Client: The target is translation initiation factor IF-3 from Pseudomonadota, possibly just one domain of it: MGDCNISTPDNKQNRKNQEIRVPRVRVIGSDGEMVGVLSRDEALAKAEEEGLDLVEIQPQADPPVCKIMDFGKFKFEQQKMANEAKKKTKQVE

The starting nanobody, numbered sequentially along its chain, is: QVQLVETGGGLVQPGGSLRLSCTASGFISDKFLLTWYRQAPGKQRELVAVIFARNGNTNYTDSVRGRFTISRDNTKNMVYLQMNSLKPEDTAVYYCNVDGYDSWGQGTQVTVSS

Folding the sequences together gives this model.
Amino acid sequence: MGDCNISTPDNKQNRKNQEIRVPRVRVIGSDGEMVGVLSRDEALAKAEEEGLDLVEIQPQADPPVCKIMDFGKFKFEQQKMANEAKKKTKQVE
Amino acid sequence: QVQLVETGGGLVQPGGSLRLSCTASGFISDKFLLTWYRQAPGKQRELVAVIFARNGNTNYTDSVRGRFTISRDNTKNMVYLQMNSLKPEDTAVYYCNVDGYDSWGQGTQVTVSS
């Protein structure tokens, strides 16, 4: 537990791969399979085997939840969701 | 901003059933996990169940396997959690979420007590 410099990151960017620093994570596979709780290194190796990224999708869970997926595509879809939500809140008719 | 609203919680006896609903306002890509989490008093939030919107695959943590069922309504932006054979240890506030989307609803309280 890192209390000294703890702050919620202002960026909304999920941690991926080597940015994930917790020792154990719950891993969801690329097609939604529950892989289980793995060590960080085991989870990274599994993502590498598939040619994908290990992405921390829920850091506040215990253990944190990660998913194996293409990070670039994930960021694109995340931005698309945010953009569509903003359109609906700003629409004037 | 996608808004998530959980409903369906309540007080139930051990062995009873409840069905939780999660309504999302806004677009949710089929490439995201839809997830139920729970948080008991004094504990950290824990994963309960996931459904991958793209292919409909469902998965559960061991503590709820065989008792809970996650499902979604493709036409209404809704996710459900059917909870059967409830135990006192299932008492918690239940939250739905979209993977990687850091916006939480108020949750819905489930209390299992005789």

Consultant: All structures and binding effects here are computed predictions, not experimental measurements.

Client: What happens on changing the binder's aspartate 102 to leucine? Asp102, in CDR3, has no stable contact with the target.

Consultant: The replacement is expected to help, and this variant becomes the reference. Leu102 rests against the target's Lys12, Gln13 and Pro59, whose hydrocarbon portions probably suit leucine better than a carboxylate. Nearby, the binder gains hydrogen bonds from the Gly100 backbone to target Asn14, the Tyr101 backbone to target Gln58, and Trp104 to target Gln60.

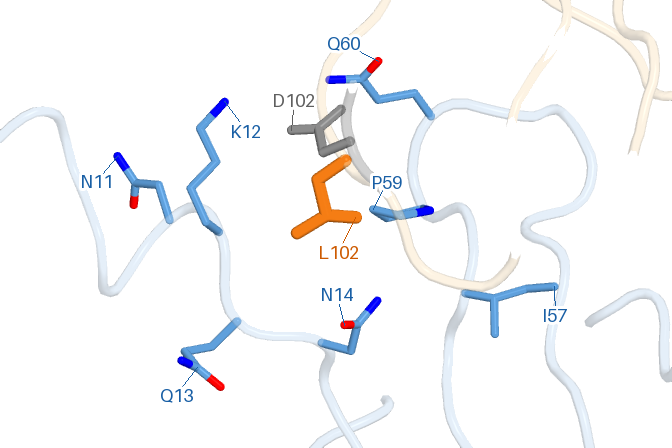
Aspartate 102 to leucine near the target's Lys12, Gln13 and Pro59, with the old side chain gray, the new one orange and target residues blue. Dashes in these pictures mark polar contacts in a single prediction; a bond that most other predictions lack is treated as absent in the text.

Client: And phenylalanine 52 to methionine? This CDR2 residue lies against the target's Asp31 and Gly32.

Consultant: The predicted effect is positive, so Met52 joins Leu102 in the reference. It keeps only the Asp31 contact, but the binder's Asn59 now touches target Glu33, and its Asp99 packs against target Lys67. A flexible nonpolar chain may fit this loop more easily than a rigid ring.

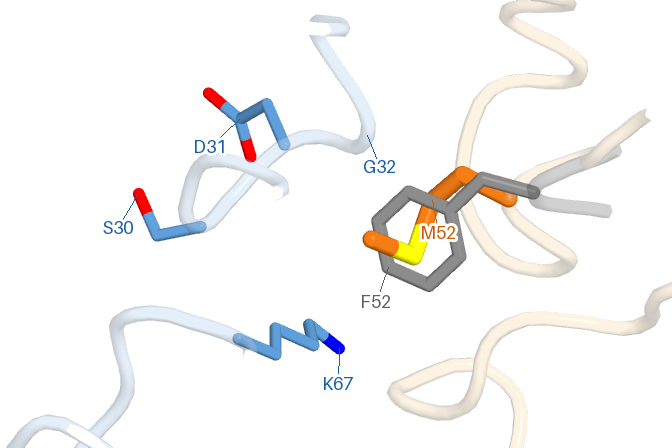
Phenylalanine 52 to methionine beside the target's Ser30, Asp31 and Gly32.

Client: What about tyrosine 101 to lysine, in CDR3? The Tyr101 backbone hydrogen-bonds to the target's Gln58.

Consultant: That is expected to hurt badly, and the reference stands. No reliable binding arrangement emerges. Lysine could make the same backbone bond, so that contact does not explain the result.

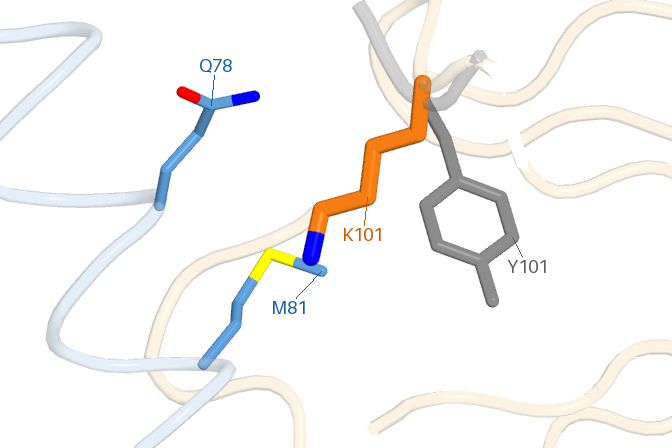
Tyrosine 101 to lysine, overlaid near the target's Gln78 and Met81.

Client: Suppose we combine phenylalanine 32 to tyrosine, asparagine 97 to methionine, aspartate 99 to asparagine and tyrosine 101 to phenylalanine. In CDR1, Phe32 contacts the target's Phe74, Glu77, Gln78 and Met81. In CDR3, Asn97 grazes target Gln58, the Tyr101 backbone bonds to it, and Asp99 forms a salt bridge with target Lys67.

Consultant: The predicted effect is strongly negative, with no dependable placement on the target. Neutralizing position 99 removes the charge needed for the salt bridge, and a hydroxyl at 32 may crowd the target's helix, but no single replacement can be blamed.

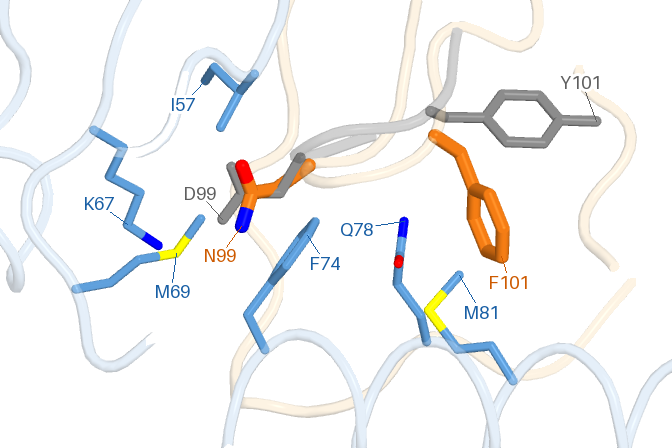
Tyrosine 101 to phenylalanine and aspartate 99 to asparagine, overlaid near the target's Lys67, Phe74 and Met81.

Client: How does asparagine 59 to histidine fare? In CDR2, Asn59 hydrogen-bonds to the backbone of the target's Gly32 and touches its Glu33 and Met34.

Consultant: It is expected to hurt considerably. His59 retains only the Met34 contact, and farther away the binder's Ser29 and Lys31 lose hold of target Glu77. The ring probably cannot reproduce the small amide's bonding geometry.

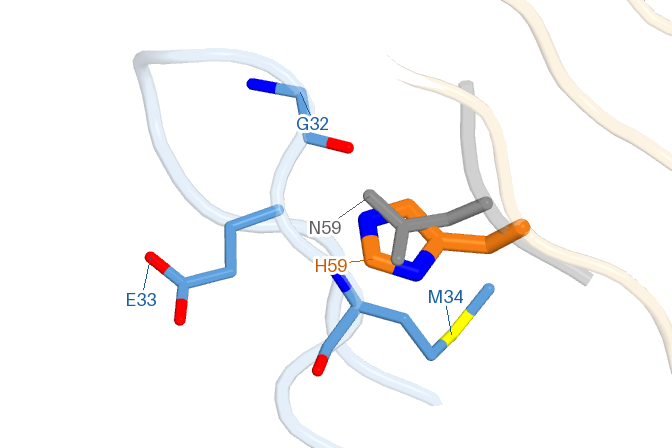
Asparagine 59 to histidine beside the target's Gly32, Glu33 and Met34.

Client: What of glycine 100 to asparagine? Its backbone, in CDR3, hydrogen-bonds to the target's Asn14.

Consultant: Here the predicted effect is very negative, and the complex has no well-defined arrangement. Glycine takes little room and allows unusual backbone angles, and this loop may need either property.

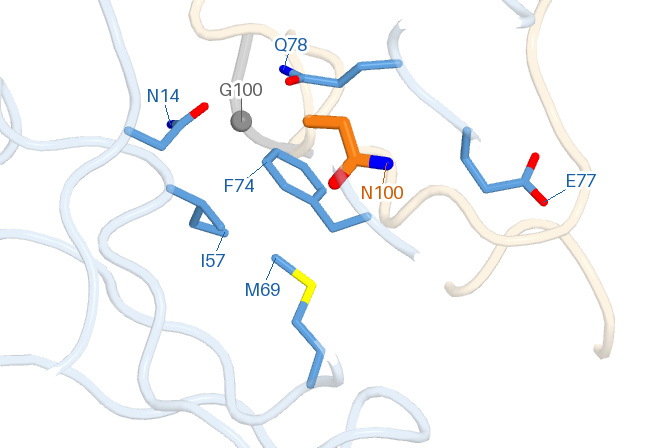
Glycine 100 to asparagine, overlaid near the target's Asn14, Ile57 and Phe74.

Client: Take serine 29 to glycine, in CDR1. Ser29 hydrogen-bonds to the target's Glu77 and touches its Met81.

Consultant: This variant is expected to hurt binding severely. Gly29 makes no lasting contact, and the binder's Phe32 loses the target's Phe74 and Gln78. The serine hydroxyl plausibly helps hold CDR1 against that helix.

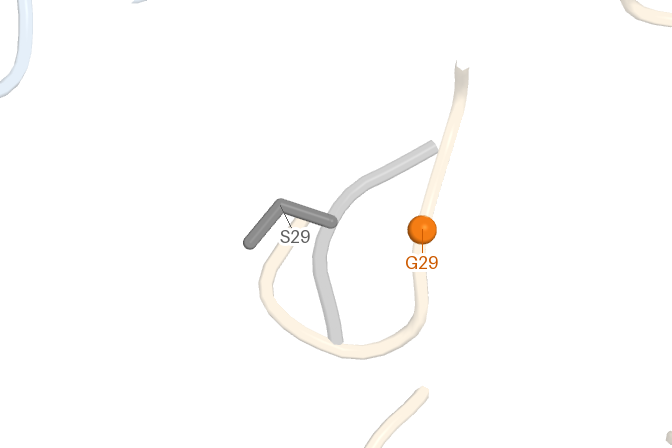
Serine 29 to glycine in an overlay, with no target residue near enough to be drawn.

Client: Consider phenylalanine 27 to tryptophan, phenylalanine 32 to serine, valine 98 to serine and glycine 100 to lysine together. In CDR1, Phe27 meets the target's Lys80, Met81 and Glu84, and Phe32 its Phe74, Glu77, Gln78 and Met81. In CDR3, Val98 brushes target Met81, and Gly100 bonds to target Asn14.

Consultant: The predicted effect is heavily negative, and the nanobody sits differently. Trp27 and Ser32 have no persistent contacts, Ser98 just grazes target Gln78, and Lys100 only skims target Asp10, Asn11 and Lys12. Losing the aromatic packing on the helix may contribute, though the replacements cannot be separated.

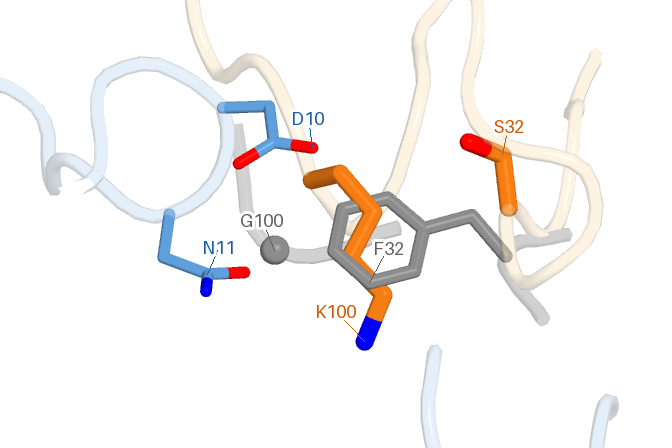
Glycine 100 to lysine and phenylalanine 32 to serine in an overlay, with the target's Asp10 and Asn11.

Client: Back at the binder's Ser29, which bonds to target Glu77 and touches Met81, what does serine 29 to histidine do?

Consultant: It is expected to hurt, though less than glycine. His29 leans on target Lys80 instead, and the binder's Phe32 again loses target Phe74 and Gln78. Both replacements give up the Glu77 bond, suggesting that a small hydrogen-bond donor fits best.

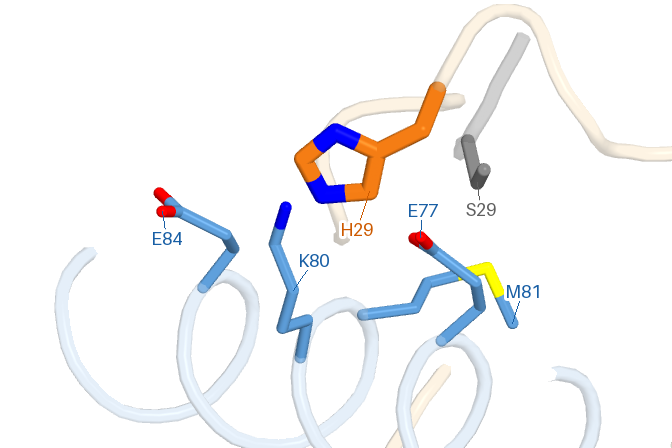
Serine 29 to histidine near the target's Glu77, Lys80 and Met81.

Client: And glycine 100 to lysine by itself, where the binder's backbone bonds to target Asn14?

Consultant: The predicted effect is sharply negative, with no convincing binding mode. Since neutral asparagine fares similarly, the trouble is probably the loss of glycine rather than the added charge.

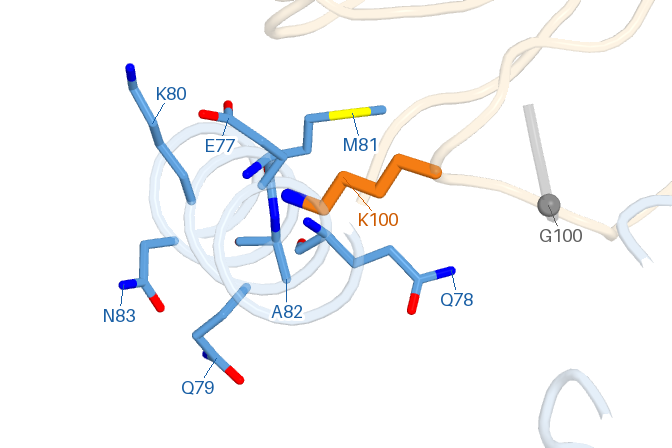
Glycine 100 to lysine, overlaid near the target's Glu77, Gln78 and Met81.

Client: What about asparagine 59 to arginine? Asn59 still bonds to the target's Gly32 backbone and contacts its Glu33 and Met34.

Consultant: Arginine is expected to hurt, although less than histidine. It touches both Glu33 and Met34, but loses the Gly32 bond and forms no salt bridge with Glu33. The binder's Asn57 also loses its bond to the target's Asp31 backbone. Packing alone apparently cannot replace these hydrogen bonds.

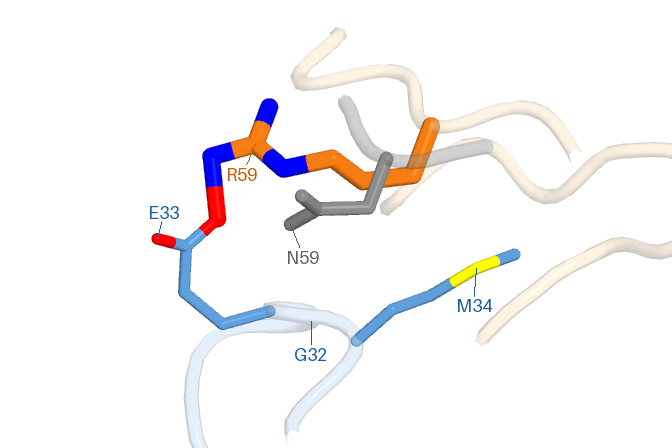
Asparagine 59 to arginine beside the target's Gly32, Glu33 and Met34.

Client: Suppose we combine aspartate 30 to serine, lysine 31 to serine, valine 50 to threonine and tyrosine 101 to lysine. In CDR1, Asp30 has no regular partner and Lys31 touches the target's Glu77. Val50, in CDR2, grazes target Ile28 and Gly32, and the Tyr101 backbone bonds to target Gln58.

Consultant: Together they are expected to help, and all four enter the reference. The binder's Ser31 makes a backbone hydrogen bond to target Lys67, Ser30 stays free, Thr50 brushes target Gly32, and Lys101 keeps the Gln58 bond. The binder's Asn55 also bonds to the target's Asp31 backbone. These added bonds may contribute, but no replacement can take individual credit. Lys101 is predicted to be harmful alone, so its effect seems to depend on its surroundings.

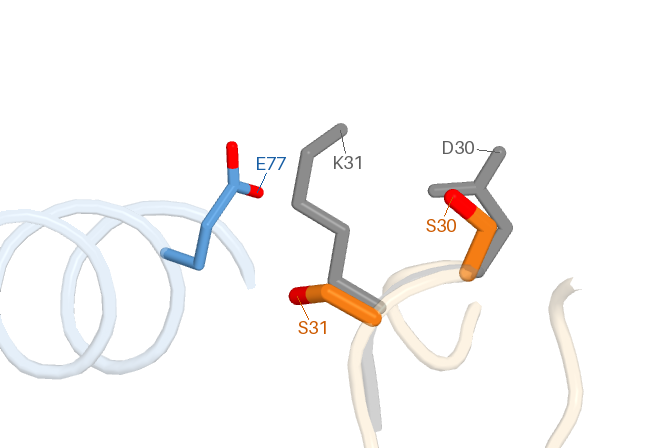
Lysine 31 to serine and aspartate 30 to serine near the target's Glu77.

Client: What follows from isoleucine 28 to aspartate, leucine 33 to glycine, asparagine 55 to glutamine and aspartate 99 to serine? In CDR1, Ile28 grazes the target's Met81, and Leu33 rests on the target's Ile28. Asn55, in CDR2, bonds to the target's Asp31 backbone, and Asp99 pairs with target Lys67.

Consultant: A large negative effect is predicted, and the nanobody finds no clear position. The set strips away a hydrophobic contact and the salt bridge's charge, and lengthens a hydrogen-bonding side chain. Any of these could matter.

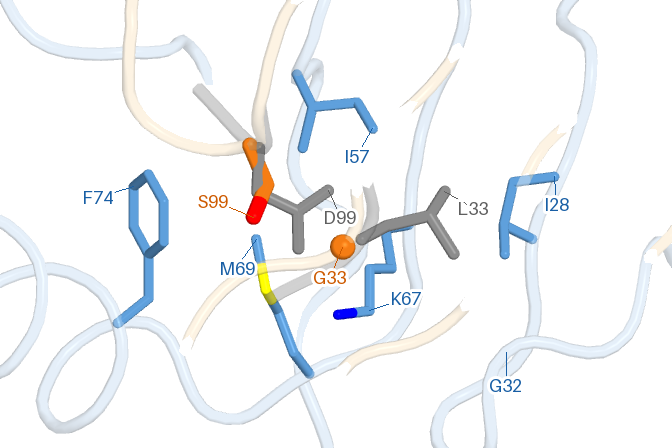
Aspartate 99 to serine and leucine 33 to glycine, overlaid near the target's Ile28, Lys67 and Met69.

Client: How about methionine 52 to glutamate? The binder's Met52 now lies against the target's Asp31 and Gly32.

Consultant: It is expected to hurt greatly, leaving the placement uncertain. A carboxylate beside the target's acidic Asp31 and Glu33 is probably repelled, a problem neither phenylalanine nor methionine has.

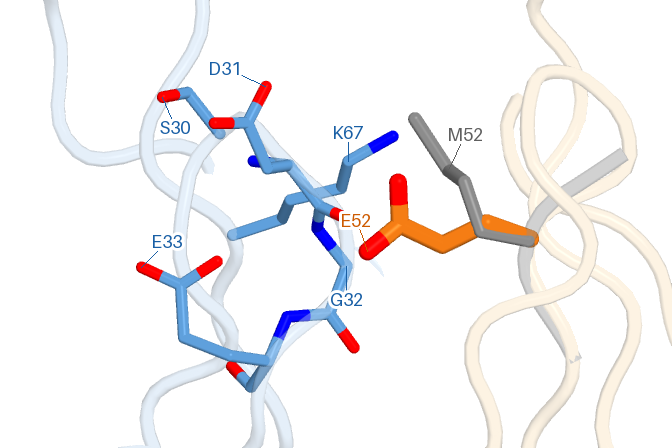
Methionine 52 to glutamate, overlaid near the target's Asp31, Gly32 and Glu33.

Client: And phenylalanine 27 to aspartate? The binder's ring rests on the target's Met81.

Consultant: The predicted effect is strongly negative, and no trustworthy complex results. A short, charged side chain is likely a poor partner for methionine, and the target's nearby Glu84 may repel it.

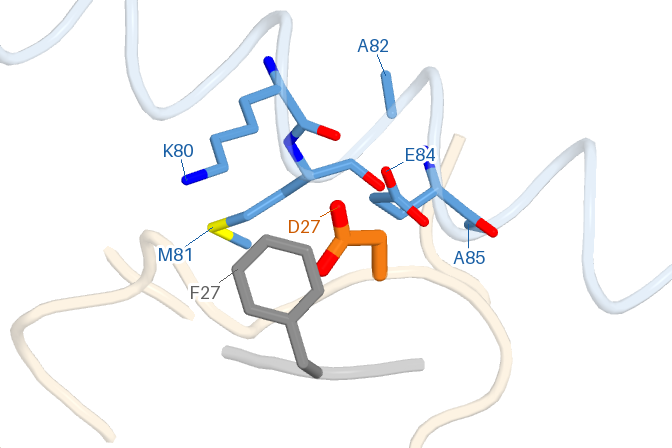
Phenylalanine 27 to aspartate, overlaid near the target's Lys80, Met81 and Glu84.

Client: What does aspartate 99 to glutamate do? The binder's Asp99 contacts the target's Lys67 and forms a salt bridge with it.

Consultant: This is expected to help, and the variant becomes the reference. Glu99 keeps the salt bridge and also reaches the target's Ile57, Met69 and Phe74, while the binder's Leu102 touches target Lys12. The extra methylene probably lets the side chain lie against that nonpolar patch without giving up its charge pairing.

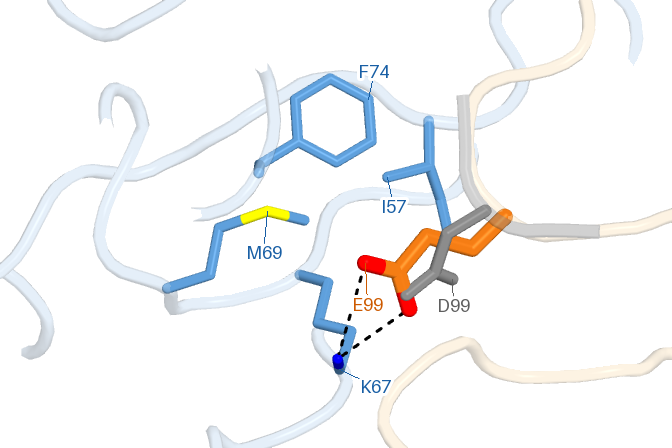
Aspartate 99 to glutamate among the target's Ile57, Lys67, Met69 and Phe74.

Client: What about asparagine 59 to phenylalanine? Asn59 now bonds to the backbone of the target's Gly32 and Met34, and packs against Glu33 and Met34.

Consultant: That is expected to hurt substantially, with no credible binding arrangement. A phenyl ring cannot supply those hydrogen bonds. As with histidine and arginine, a larger side chain seems unable to stand in for the amide.

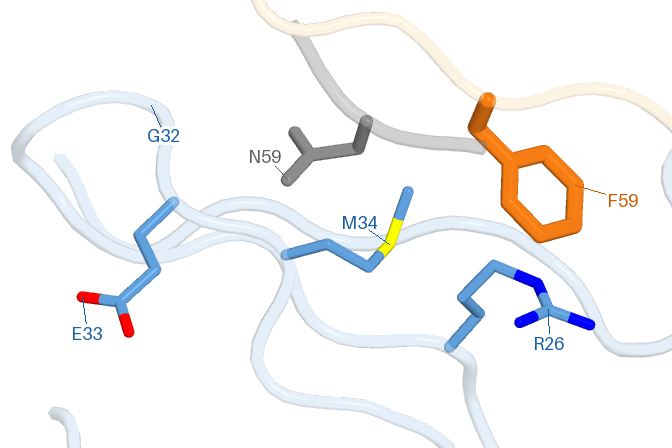
Asparagine 59 to phenylalanine, overlaid near the target's Arg26, Gly32, Glu33 and Met34.

Client: Which design is best overall?

Consultant: The reference carrying Ser30, Ser31, Thr50, Met52, Glu99, Lys101 and Leu102. Its predicted binding is far better than the starting nanobody's, and its modelled interface is well defined. The sequence is: QVQLVETGGGLVQPGGSLRLSCTASGFISSSFLLTWYRQAPGKQRELVATIMARNGNTNYTDSVRGRFTISRDNTKNMVYLQMNSLKPEDTAVYYCNVEGKLSWGQGTQVTVSS

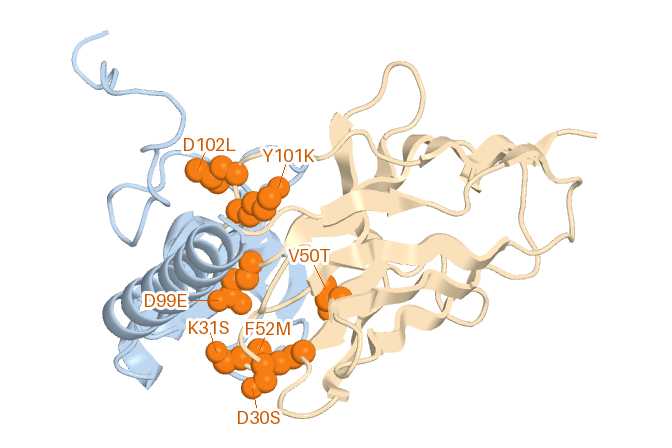
The whole final complex, with the target pale blue, the binder pale orange and side chains that differ from the start as orange spheres.

Client: What does this target want from a binder?

Consultant: Against the target's helix from Phe74 to Met81, the predictions favor aromatic packing from the binder's Phe27 and Phe32, with Ser29 bonding to target Glu77. At the target's loop from Asp31 to Met34, they favor uncharged Met52 and small amides, Asn55, Asn57 and especially Asn59, that bond to its backbone.

In CDR3, they favor glutamate at 99, long enough to pair with target Lys67 while touching the neighboring nonpolar patch, glycine at 100, and leucine at 102 against target Lys12 and Pro59. The binder's Leu33 and framework residues Tyr37, Gln44, Arg45, Leu47 and Trp104 complete the modelled interface, though none is varied alone.

The predictions argue against acidic residues at binder positions 27 and 52, bulkier residues at 59, adding a side chain at 100, and giving up the hydroxyl at 29. They support lysine at 101 only alongside its companion replacements.